Designing a minibinder against an Actinomycetes ATPase

A tryptophan on a helix, with hydrophobic neighbors and several arginines nearby, marked the binding site on this target, an ATPase from Actinomycetes. Every structure and binding verdict here came from computation, and none from experiment.

Target sequence: MQSYDVVAVSAAPPAAVWTLLLDPQSWPEWSRIDALEPGRSQGLAAGRRDGVGATRAFRTGKVVSKERITALDPLRRFGYEGVENPRMSDYRAAVELRETPGGGTRIRWHGTYLARRGSRLFLPWYLRRFMRSMANGLAEYAATPDVLRGPLERPR

Starting binder, 84 residues: MSEDDENLTPEERAEKNAQKRKKRQKEDEIENEKYLKKGYPIYPANEIFKAMKELKEEFKKEGMLRSAKDVEDFIKRMEKILNQ

Computed backbone of the complex, before any changes:
């Protein structure tokens, strides 16, 4: 059993970060993921606010991974598990949010997995970097002016 | 975003973002060195390099070009360290 545990800090409030996590169409905008594959996904919310059981198929290059939301504690914890991934099995993960003193968000993204045989040397190194990029991307995107404009207006 | 961030000119904001990127790059380099040190007692360096070169090519075949670049950057930095 191997793991990763990465942290990023955003100037955005937890609500802004939370909204992005529930919106699978936003994930390519702030992460290394190239696209959401709706035709290979299941249970996606029409309003882009997915709930427990939503299964999201994400493509990076030619590789598709599927992840299912398993637990939601609003504004605090986004739990999910891997359904399909070519490099690992038994993948379970969570994104935990804590408000910082300045009104921003501390994002802790952590998970556990079993690396498939050909990946055990490199997957801990690779996945930690991939997931740190994910957490940093989320933190930065949530704090952009368009996302932060919640009290006045937001772009359509 | 802090009140200080809201008062930044576009030029000042670009510089702040550049410093954040530089800090992250340095943190990545430190972590790469730690990873090599943890792996090196178990595997000879030439086996690590061979496996990393194969991983880079696999990522390229899969169209994961950003991941392939991460591996390439790791290889280049470790070769520099081992040639010192």
């Amino acid at each position: 059993m191997q793991s990763y545990d990465v942290v990023a800090v955003s100037a955005a409030p937890p609500a802004a970060v939370w909204t992005l996590l529930l919106d699978p169409q936003s994930w390519p905008e702030w992460s290394r993921i190239d696209a959401l594959e709706p035709g290979r996904s299941q249970g996606l919310a029409a309003g882009r606010r997915d709930g427990v059981g939503a299964t999201r198929a994400f493509r990076t290059g030619k590789v598709v991974s599927k992840e299912r939301i398993t637990a939601l504690d609003p504004l605090r914890r986004f739990g999910y598990e891997g359904v399909e991934n070519p490099r690992m099995s038994d993948y379970r993960a969570a994104v935990e949010l804590r408000e910082t003193p300045g009104g921003g968000t501390r994002i802790r993204w952590h998970g556990t997995y079993l690396a498939r045989r050909g990946s055990r040397l490199f997957l801990p190194w690779y996945l930690r970097r991939f997931m740190r990029s994910m957490a940093n991307g989320l933190a930065e995107y949530a704090a952009t002016p368009d996302v932060l404009r919640g009290p006045l207006e937001r772009p359509r | 975003m802090s009140e200080d961030d809201e008062n930044l000119t576009p030029e000042e904001r670009a510089e702040k973002n550049a410093q954040k990127r530089k800090k992250r790059q340095k943190e990545d380099e430190i972590e790469n060195e730690k990873y090599l040190k943890k792996g090196y007692p178990i595997y000879p360096a030439n086996e690590i390099f061979k496996a990393m070169k194969e991983l880079k090519e696999e990522f390229k075949k899969e169209g994961m070009l950003r991941s392939a670049k991460d591996v390439e950057d790791f290889i280049k930095r470790m070769e520099k360290i081992l040639n010192q």

The binder's second helix faced the target's Trp125, Arg128, Arg129, Arg132 and Glu140. Its third and fourth helices covered the target's Phe122, Trp125 and Tyr126, with salt bridges to Arg87 and Arg32. Each step made two replacements in the template, the best binder so far.

1. Frankly, the Asp28Asn and Leu55Phe mutant looked like a setback in the prediction. Binder Asp28 had formed a salt bridge with target Arg132, while binder Leu55 had only grazed target Arg87 and Phe122. The variant could not be placed reliably, so its contacts offered no explanation.

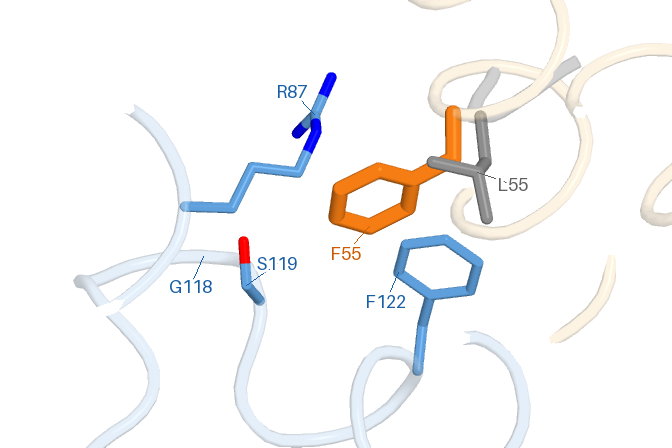
Leu55Phe near target Arg87 and Phe122, with the old side chain gray, the new one orange and target residues blue. Here and below, any dashes link polar atoms that lie close in one sampled model; the discussion ignores those that don't recur across predictions.

2. What Glu58Ala with Phe74Leu produced was weaker predicted binding. The pair removed an acid that had bridged to target Arg87 and a ring that had rested on target Trp125. No trustworthy complex emerged, and neither replacement could be blamed alone.

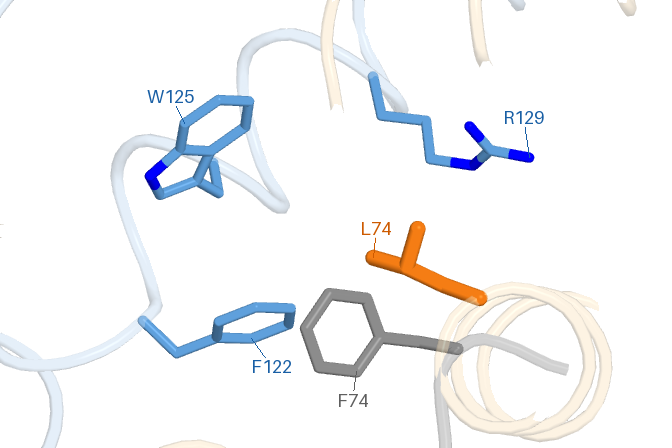
Phe74Leu beside target Phe122, Trp125 and Arg129.

3. Modelled binding, given Asn32Ser and Glu58Ala, dropped. Binder Asn32, in the second helix, had hydrogen-bonded to target Trp125 and Arg129, and alanine could not supply the charge for target Arg87. The binder's position was too uncertain to show what serine did.

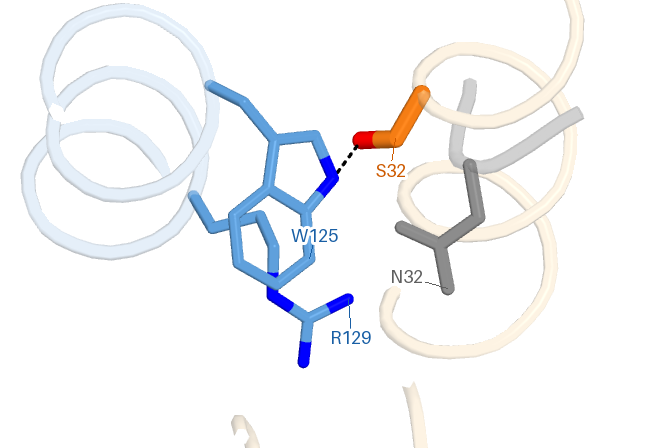
Asn32Ser beside target Trp125 and Arg129.

4. Asn32Ser with Gly39Gln was evaluated, and the computed call was favorable. Serine kept the hydrogen bonds to target Trp125 and Arg129 and also packed against the tryptophan. Glutamine reached target Leu121, where glycine had offered no side chain. Elsewhere, binder Glu27 gained a salt bridge to target Arg132. A closer fit along the second helix plausibly helped, and both replacements entered the template.

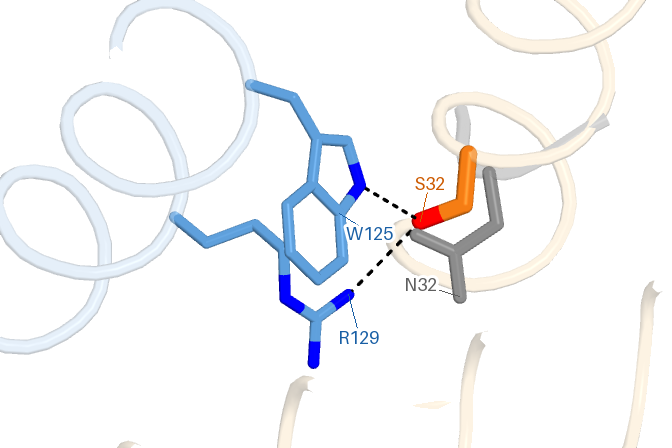
Asn32Ser with target Trp125 and Arg129.

5. Tyr35Gln and Leu55Gln rendered the binder less sticky in the model. The tyrosine had lain against target Phe122 and Trp125 and hydrogen-bonded to the Leu121 backbone. Binder Gln35 turned to target Arg128 instead, binder Gln55 met target Phe122, and the binder shifted. Losing an aromatic ring from this hydrophobic patch was a likely cost.

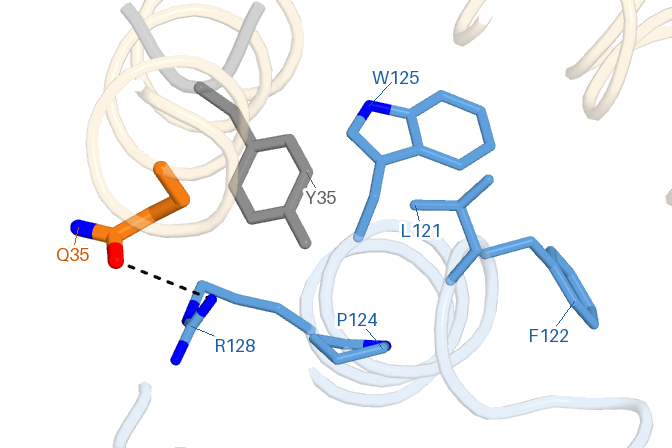
Tyr35Gln among target Leu121, Phe122, Trp125 and Arg128.

6. Against the target, the Met1Val and Met64Pro variant was predicted to perform far worse than the template. Binder Met1 had touched target Ala11 and Leu148, and binder Met64 had lain against target Thr60 and Val63. Proline may have distorted the loop between the third and fourth helices, but no dependable structure was available to confirm it.

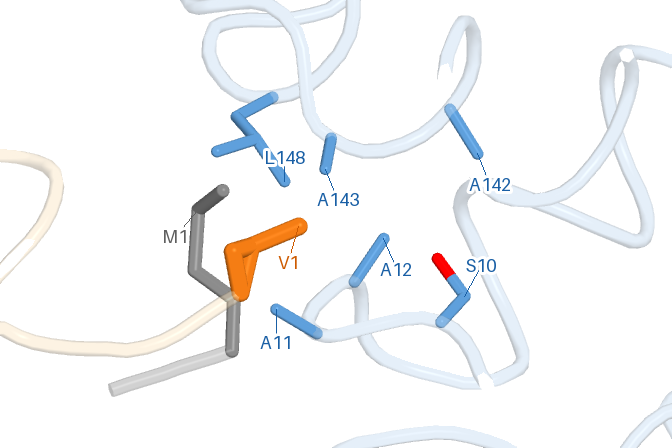
Met1Val, laid onto the earlier design's pose, near target Ala11 and Leu148.

7. The Asp28Asn and Val71Ile mutant looked like a move backward in predicted binding. Asparagine traded the salt bridge with target Arg132 for a hydrogen bond, while isoleucine sat on target Trp125 as valine had. Binder Glu27 also lost its bridge to that arginine, and binder Met1 let go of the target, either of which may have contributed.

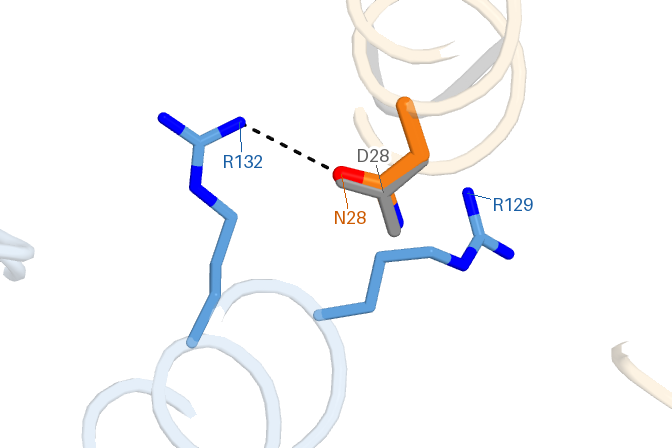
Asp28Asn beside target Arg129 and Arg132.

8. What Phe59Trp and Asp70Phe yielded was weaker computed binding. Tryptophan kept the phenylalanine's contacts with target Arg87 and Tyr126. Binder Phe70, in the fourth helix, packed against target Trp125, Tyr126 and Arg129 but gave up the salt bridge to target Arg32. The added packing apparently did not repay the lost charge pairing or the extra bulk.

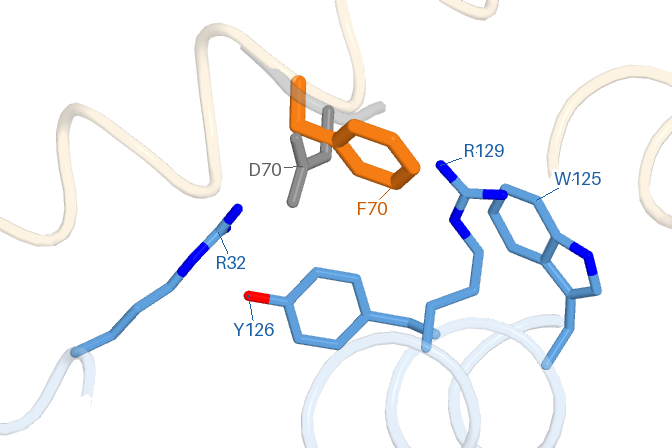
Asp70Phe among target Arg32, Trp125, Tyr126 and Arg129.

9. Predicted binding, given Arg21Glu and Glu62Ala, fell sharply. Reversing the charge at binder position 21 ended its salt bridge with target Glu140. Alanine kept the backbone hydrogen bond to target Lys62 but lost the packing on Val63 and the bridge to Arg87. Breaking charge pairs in separate regions probably compounded the damage.

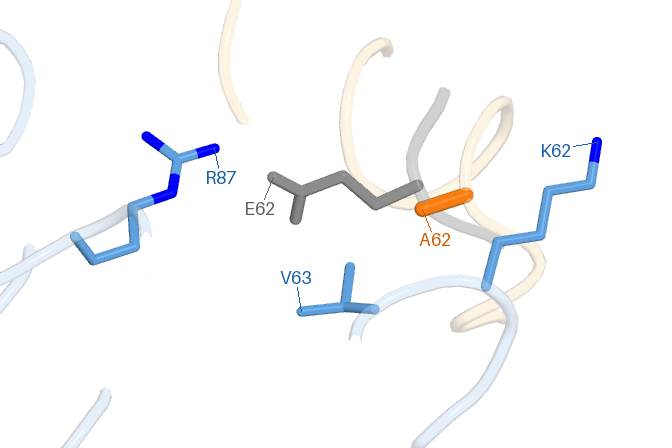
Glu62Ala near target Lys62, Val63 and Arg87.

10. Met1Leu with Val71Trp was assessed, and the prediction was strongly unfavorable. Leucine touched target Ala11 but lost methionine's backbone hydrogen bond there and its contact with target Leu148. Tryptophan reached target Phe122 as well as Trp125. Crowding was possible, though these contacts did not explain so large a fall.

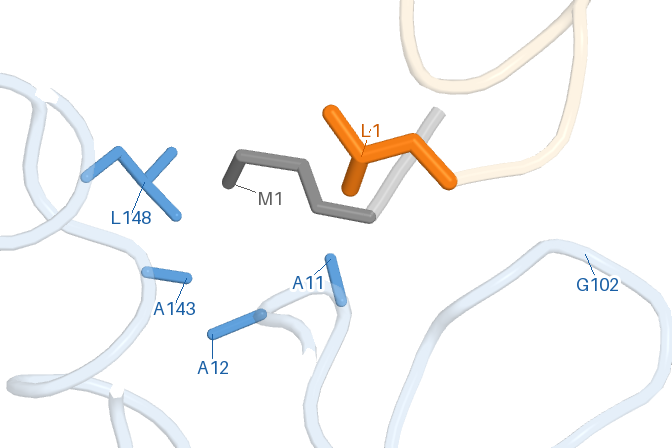
Met1Leu near target Ala11, Ala143 and Leu148.

11. Arg24Gln and Glu62Gly left the binder with a weaker modelled grip. Binder Arg24 had touched target Asn136 and paired with Glu140, whereas glutamine merely leaned on target Arg132. Glycine, like alanine earlier, retained only the backbone bond to target Lys62. Again, the lost side-chain contacts seemed the likely cause.

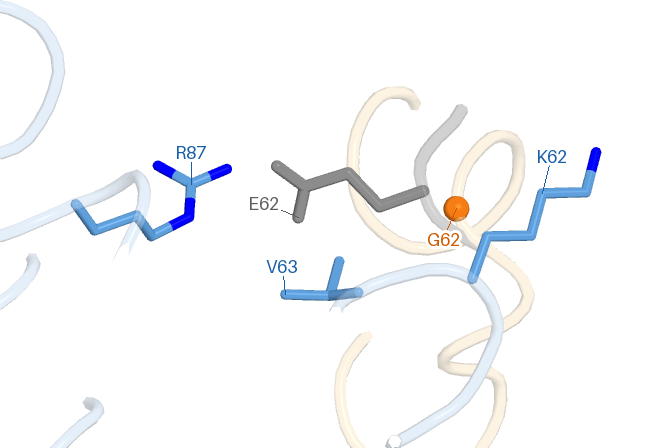
Glu62Gly near target Lys62, Val63 and Arg87.

12. The Asn17Leu and Glu58Ala variant performed better than the template in the calculation. Leucine settled against target Glu140, which asparagine had only brushed, and binder Arg24 gained a backbone hydrogen bond with target Arg132. Alanine surrendered a salt bridge to target Arg87, which seemed dispensable here, perhaps because binder Glu62 still supplied one. Both replacements were carried forward, although Glu58Ala had been in losing pairs in steps 2 and 3.

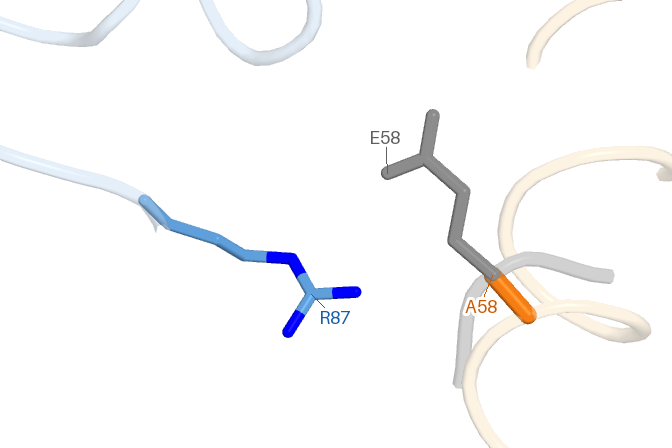
Glu58Ala beside target Arg87.

13. Honestly, the Arg21Leu and Arg66Asp mutant looked like a loss in computed binding. Aspartate removed a positive charge beside target Arg32, yet only touched that residue without forming a salt bridge. Leucine abandoned the bridge to target Glu140, and binder Leu17 lost its contact there too. As in step 9, removing binder Arg21 was a plausible cause.

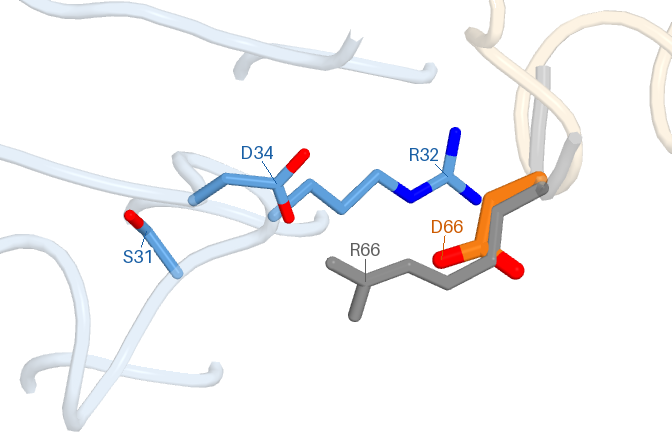
Arg66Asp near target Ser31, Arg32 and Asp34.

14. What Asp28Pro with Ala58Arg produced was far weaker predicted binding. No credible arrangement of the complex was found. On chemical grounds, proline could have disrupted the second helix where aspartate had engaged target Arg129 and Arg132, and the new arginine could have repelled target Arg87.

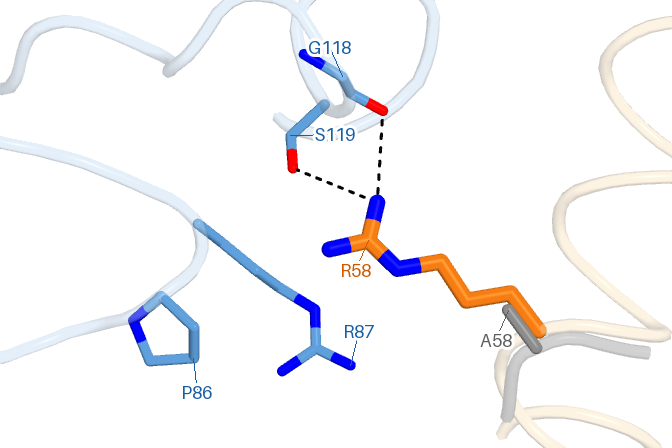
Ala58Arg near target Pro86 and Arg87.

15. Expected binding, given Glu27Asp and Glu62Gln, stayed about level. The shorter aspartate no longer reached target Arg132, but binder Glu31 took over that pairing. Glutamine lost the bridge to target Arg87 while keeping the Lys62 backbone bond and Val63 packing, hinting that side-chain length mattered more than charge here. The template was unchanged.

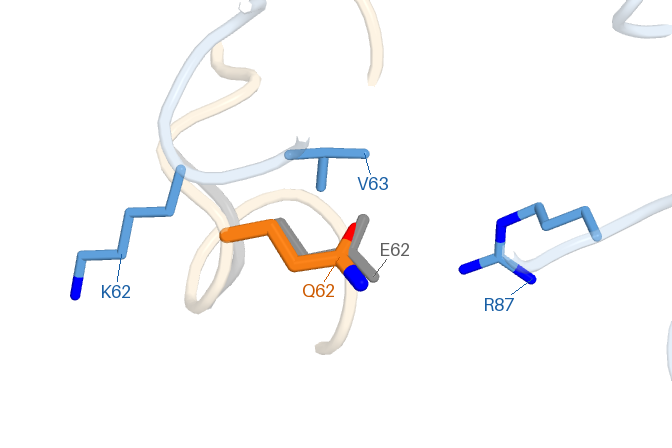
Glu62Gln near target Lys62, Val63 and Arg87.

16. Asp28Asn with Phe74Leu was evaluated, and the modelled verdict was favorable. Asparagine stayed against target Arg129 and hydrogen-bonded to Arg132, which gained a salt bridge from binder Glu31. Leucine preserved the contacts with target Phe122 and Trp125, while binder Tyr35 and Leu36 closed onto that phenylalanine. Both replacements were kept. Each had lost earlier in other pairs, so their value probably depended on context.

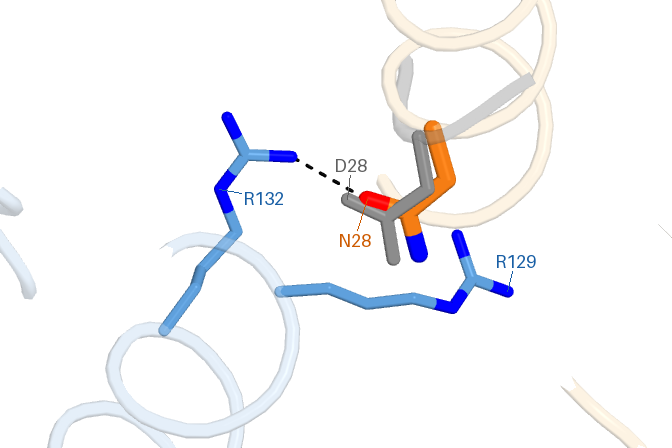
Asp28Asn with target Arg129 and Arg132.

The best design combined Asn17Leu, Asp28Asn, Asn32Ser, Gly39Gln, Glu58Ala and Phe74Leu. Its predicted binding was far better than the starting binder's, and its interface was modelled with confidence.

Final sequence: MSEDDENLTPEERAEKLAQKRKKRQKENEIESEKYLKKQYPIYPANEIFKAMKELKEAFKKEGMLRSAKDVEDLIKRMEKILNQ

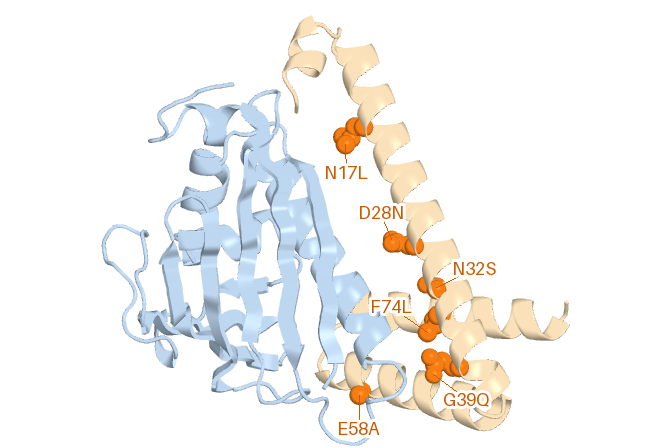
The whole final complex, with the target pale blue, the binder pale orange and side chains that differ from the start as orange spheres.

The predictions favored broad, mostly hydrophobic coverage of target Leu121, Phe122, Trp125 and Tyr126. The binder supplied it with aromatic Tyr35 and Phe59, nonpolar side chains at 36, 48, 51, 52, 55 and 74, a small hydrogen-bonding residue at 32 and glutamine at 39.

Around that patch, they favored complementary polar groups: binder arginines at 21 and 24 toward target Glu140, acids at 31 and 70 toward the target's arginines, and a hydrogen-bonding side chain at 28. Binder Met64 and glutamate or glutamine at 62 covered target Val63.

They disfavored pairs that introduced proline at binder position 28 or 64, large rings at 70 or 71, arginine at 58 or very short side chains at 62, as well as those that replaced Met1 or Tyr35. Because replacements always came in pairs, each single-position preference remained an inference.